# Tuning a nanobody against a DUF6171 family protein

The starting design is a 125-residue nanobody that sets all three CDR loops against a DUF6171 family protein from Eubacteriales.

Target: MKYICKRCMVFQEDEAELLPKIQSYIDTLDNSIKVHETIYQERLQHCENCSDLINGICKHCGCFVLVRAIKRKLHCPHPKLPKW

Starting nanobody: QVQLVESGGGSVQAGGSLRLSCAASGQTSSIEMYGWFRQAPGKEREGVAALVVLTGKTYYADSVKGRFTVSLDNAKNTVYLQMNSLKPEDTALYYCAAGDDYTSKTLRPSAYDYWGQGTQVTVSA

Numbering is sequential along each chain, with no antibody scheme. All structures and binding effects here are computed predictions, not experimental results.

In CDR1, S30 makes a backbone hydrogen bond to target Y25, while E32 rests on that tyrosine and forms a salt bridge with target K71. In CDR2, L54 lies against the target's helical K21 and I22, T55 meets target F64, and K57 pairs with target E15. CDR3 brings D100 to target K71, D101 to target K71 and K73, and Y102 to the target loop at G62 and C63.

Each mutant is made from, and compared with, the best design so far, called the template.

## L54M and T55H

Binder L54, on target K21 and I22, becomes methionine, and T55, on target F64, becomes histidine. The pair is predicted to weaken binding sharply. No reliable complex emerges, so neither change can be singled out.

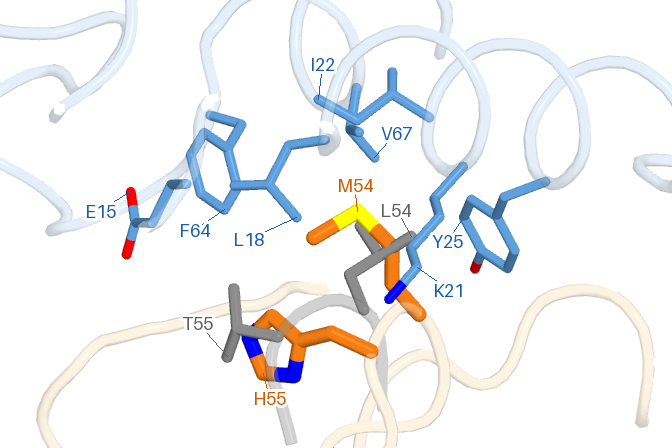
L54M and T55H near target K21, I22 and F64, with old side chains gray, new ones orange and target residues blue. Each close-up shows one of several predicted models, with close polar atoms joined by dashes; some don't hold up in repeat predictions, and the text doesn't count them.

## T55V and Y102N

Valine replaces T55 beside target F64, and asparagine replaces Y102 over target G62 and C63. Binding is predicted to weaken. V55 keeps the F64 contact, N102 trades packing for a hydrogen bond to the G62 backbone, and binder K57 loses target E15. The new bond may not repay those losses.

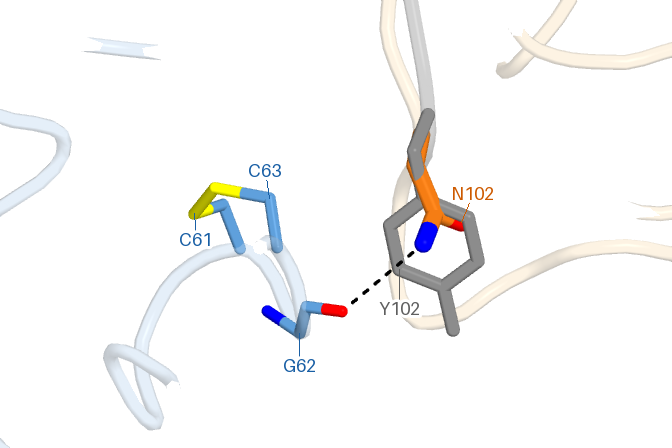
Y102N beside target C61, G62 and C63.

## L54V and D100S

This mutant shortens L54, which touches target K21 and I22, and neutralizes D100, whose backbone bonds to target K71. Much weaker binding is predicted, with no dependable pose. Valine may fall short of the helix, or the acid may be missed near the target's lysines.

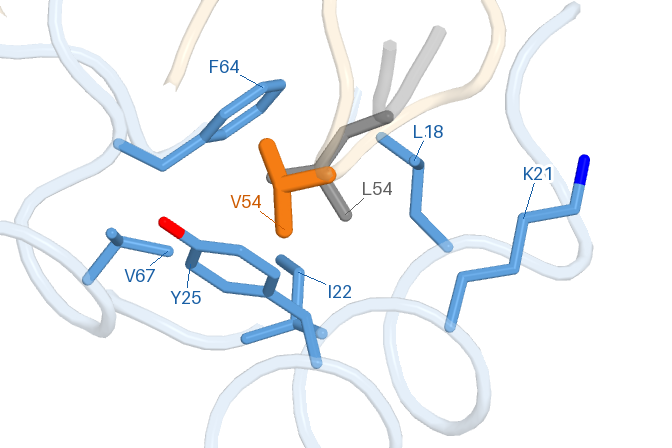
L54V facing target K21, I22 and Y25.

## E32R and L54Y

Binder E32, the partner of target Y25 and K71, becomes arginine, while L54, on target K21 and I22, becomes tyrosine. These changes are predicted to weaken binding greatly. The placement is uncertain, but repulsion from K71 and crowding at the helix are both plausible.

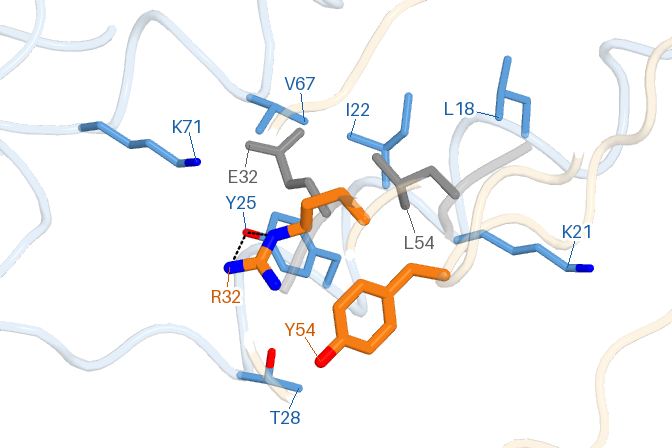
L54Y and E32R among target I22, Y25 and K71.

## S30W, E32Y and T55R

Larger side chains replace S30 at target Y25, E32 at target Y25 and K71, and T55 at target F64. Predicted binding weakens steeply. No clear docking remains, perhaps because of the added bulk or the missing salt bridge.

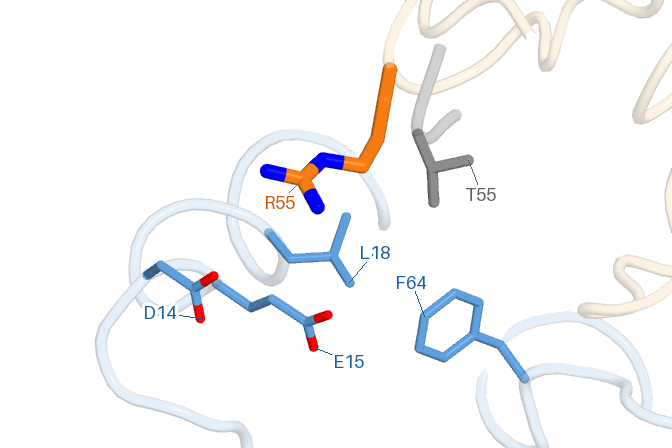
T55R near target E15, L18 and F64.

## Q27L, I31T and S104D

These changes sit at the fringe: binder Q27 has no consistent partner, I31 grazes target Y25, and S104 grazes target C61. Binding is predicted to stay about level, and the template stands. D104 settles against C61 with a hydrogen bond between backbones, but the added contact brings no evident net gain.

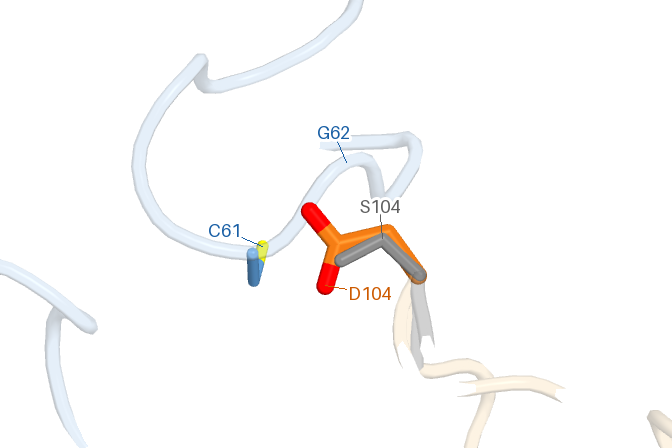
S104D beside target C61 and G62.

## L54I and S104D

Isoleucine replaces L54 on target K21 and I22, and aspartate replaces S104 at the edge of target C61. The mutant is predicted to strengthen binding and becomes the template.

I54 keeps the old partners and adds target Y25 and V67, while D104 only brushes C61. Binder D100 gains a salt bridge to target K73, and K57 loses its bridge to target E15. Isoleucine branches closer to the backbone than leucine and probably fits this hydrophobic patch better, though it is never tested alone.

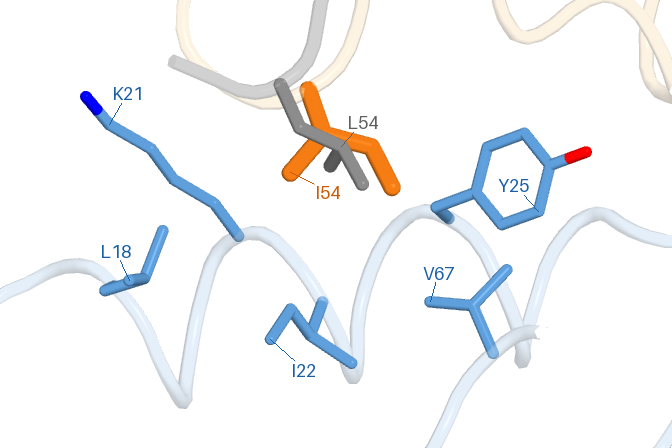
L54I among target K21, I22, Y25 and V67.

## D101T, Y102I and D104T

In the new template, D101 pairs with target K71 and K73 and touches L74, Y102 covers target G62 and C63, and D104 skims target C61. Replacing all three is predicted to weaken binding severely. The complex is poorly defined, possibly because CDR3 sheds negative charge beside a basic surface.

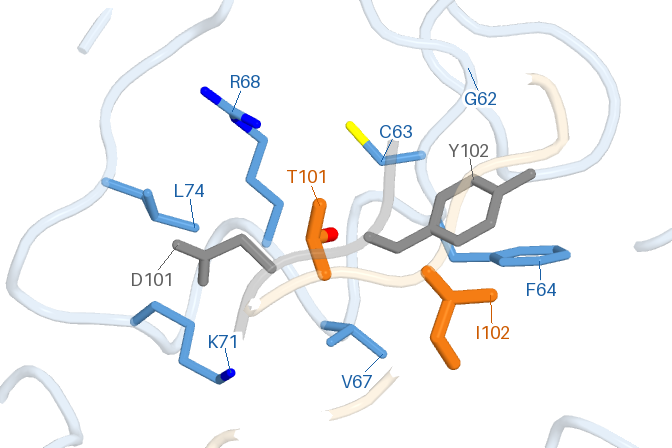
D101T and Y102I near target G62, C63, K71 and L74.

## S29L and I54Q

Leucine replaces S29, which hydrogen-bonds to the backbone of target T28, and glutamine replaces I54 amid target K21, I22, Y25 and V67. The prediction is far weaker binding, without a trustworthy pose. Burying a polar amide in that greasy patch is a likely cost.

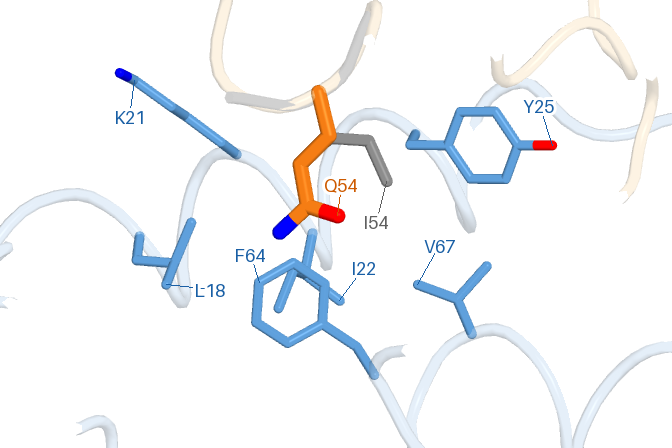
I54Q laid onto the template's pose, near target I22, Y25 and V67.

## E32Y and Y102R

Binder E32, against target Y25 and K71, becomes tyrosine, and Y102, against target G62 and C63, becomes arginine. Together they are predicted to weaken binding drastically. No firm arrangement results; a more positive binder may suit the nearby target lysines poorly.

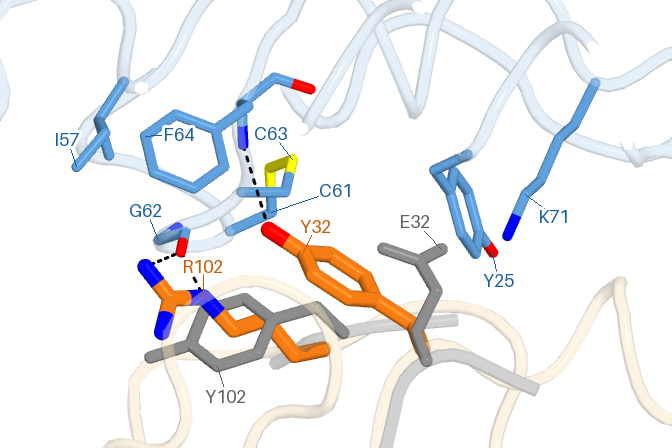
Y102R and E32Y with target Y25, G62, C63 and K71.

## S29E and S30P

Binder S29 bonds to the backbone of target T28, and the S30 backbone bonds to target Y25. Glutamate and proline here are predicted to weaken binding heavily, leaving the pose unresolved. Proline lacks a backbone NH and restricts the chain, so it may distort CDR1.

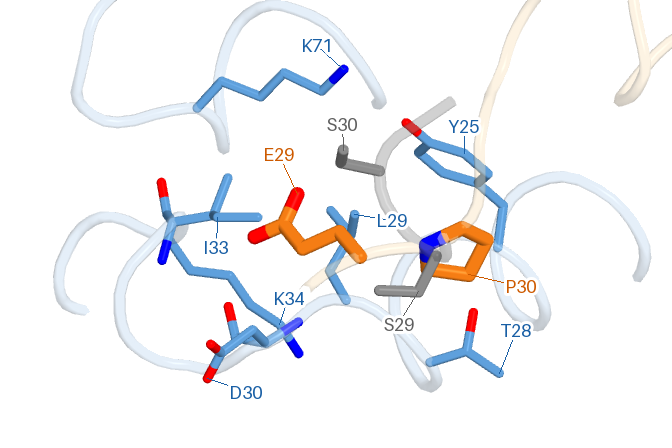
S29E and S30P overlaid on the template's pose, near target Y25 and T28.

## S30P and E32V

Proline replaces S30 at target Y25, now with valine replacing E32 at target Y25 and K71. Predicted binding is again much weaker, and the contacts cannot be trusted. Valine cannot form a salt bridge, which could compound any strain from proline.

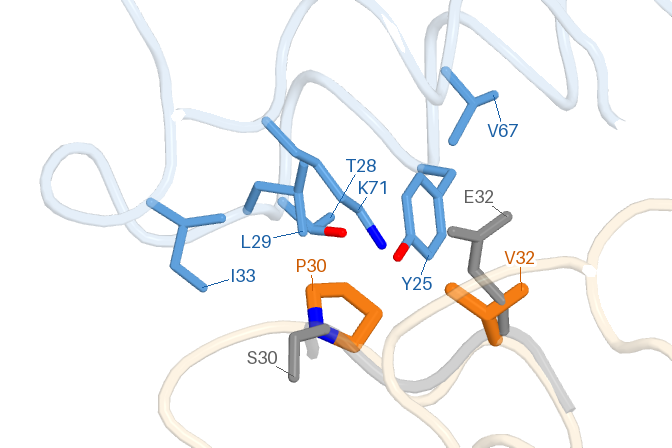
S30P and E32V placed on the template's pose, near target Y25 and K71.

## S30D, D100N and Y102W

This mutant alters S30 at target Y25, D100 at target K71 and K73, and Y102 at target G62 and C63. A large weakening of binding is predicted, with no settled complex. The lost charge pairing with K73 or tryptophan's bulk could contribute.

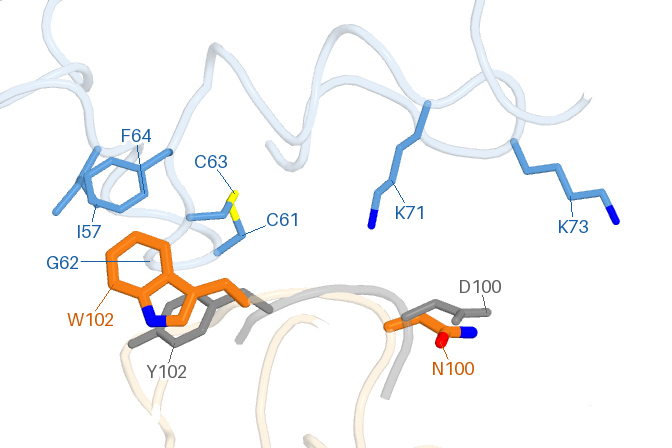
Y102W and D100N near target G62, C63, K71 and K73.

## D100E and Y102S

Binder D100, bonded to target K71 and K73, grows by a carbon, while Y102, on target G62 and C63, shrinks to serine. This is predicted to weaken binding markedly, and the pose is doubtful. With charge preserved, altered reach or lost packing seems the likelier cause.

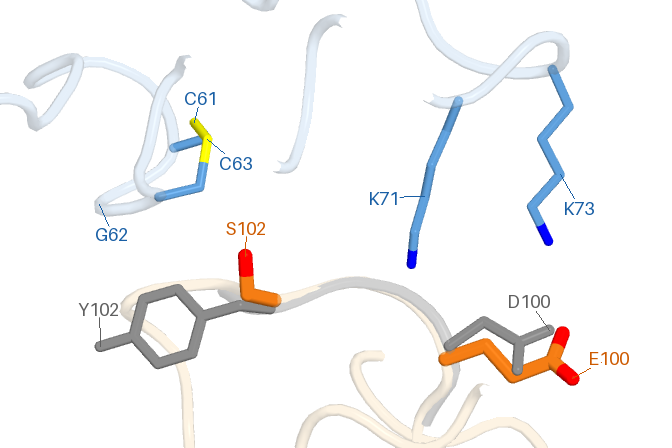
D100E and Y102S beside target G62, C63, K71 and K73.

## G99S, Y102L and T106Y

Leucine replaces Y102 on target G62 and C63, alongside changes at binder G99 and T106, which have no lasting target contact. Binding is predicted to strengthen, and all three join the template.

L102 lies against target C63 and F64, while S99 and Y106 still lack steady partners. Binder D101 now bridges to target R68 instead of K71, the S30 backbone gains a bond to target K71, and K57 regains target E15. Leucine may suit this nonpolar spot, though its companions could help by reshaping CDR3.

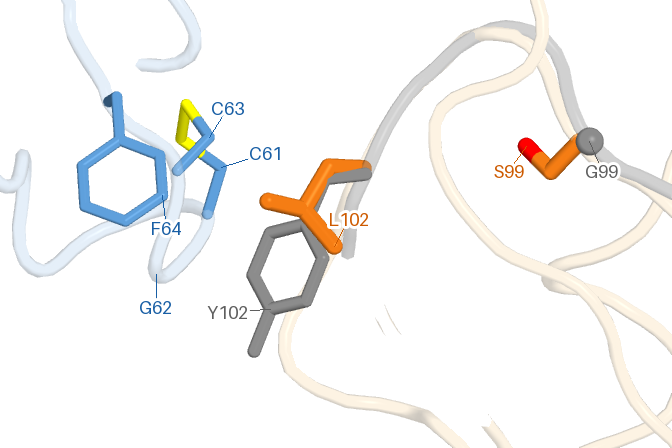
Y102L and G99S with target C61, G62, C63 and F64.

## D101S and T103Y

Serine replaces D101, which pairs with target R68 and touches L74, and tyrosine replaces T103, which just reaches target C61. The pair is predicted to strengthen binding, and both carry forward.

S101 keeps L74 but gives up the salt bridge, and Y103 rests on C61. Elsewhere, binder Q27 meets target I33, the I31 backbone bonds to target Y25, and D100 presses against target K73. Broader contact seems to outweigh the lost charge pair.

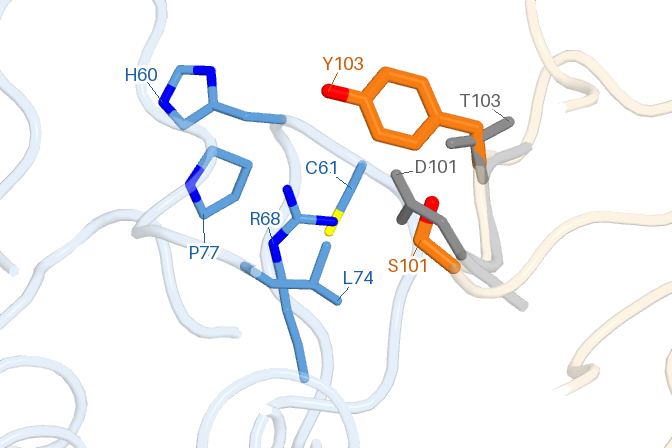
D101S and T103Y near target C61, R68 and L74.

## S29N and S30N

Asparagines replace S29, now only loosely touching the target around T28, and S30, whose backbone bonds to target Y25 and K71. Predicted binding is essentially unchanged, so the template keeps its serines. N29 bonds to the T28 backbone, and N30 adds a bond to K71 and contact with target I33, which binder Q27 loses. Gains and losses may cancel.

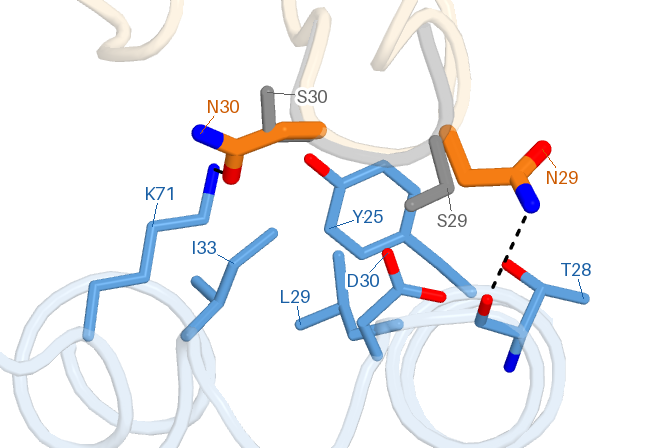
S30N and S29N beside target Y25, T28, I33 and K71.

## I54W and L102F

Aromatic rings replace I54, nestled among target K21, I22, Y25, F64 and V67, and L102, on target C63. The mutant is predicted to weaken binding greatly. It finds no convincing pose, and tryptophan may simply be too large for its site.

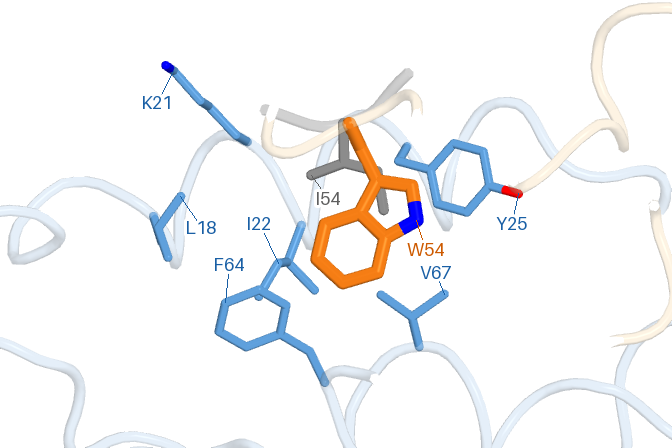
I54W among target K21, I22, Y25, F64 and V67.

## The best design

The best design carries L54I, G99S, D101S, Y102L, T103Y, S104D and T106Y. It is predicted to bind far more strongly than the start, through a confidently modelled interface.

Final nanobody: QVQLVESGGGSVQAGGSLRLSCAASGQTSSIEMYGWFRQAPGKEREGVAALVVITGKTYYADSVKGRFTVSLDNAKNTVYLQMNSLKPEDTALYYCAASDSLYDKYLRPSAYDYWGQGTQVTVSA

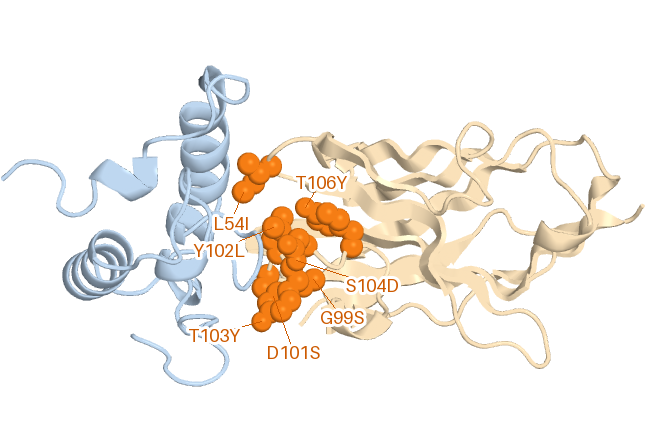
The final complex, with the target pale blue, the binder pale orange and side chains that differ from the start as orange spheres.

## What this target wants

The predictions favor a medium-sized hydrophobic side chain at binder position 54, with isoleucine filling the patch around target I22, Y25, F64 and V67. Beside it, a small residue at 55 covers target F64, and K57 pairs with target E15. Along the target's C61 to C63 loop, the favored combination is binder L102, Y103 and D104, supplying aliphatic packing, aromatic packing and a backbone bond.

They also favor keeping the acids E32 and D100 opposite target K71 and K73, whereas binder position 101 can do without its charge. Binder positions 30 and 31 hold target Y25 through their backbones, and serine or asparagine suits 30.

Because changes always come in groups, the cautions are inferences. The predictions argue against proline at binder position 30, replacing E32 or D100, smaller, polar or aromatic residues or methionine at 54, and bulky polar residues at 55. At 102, only leucine and the original tyrosine appear in designs that fare well.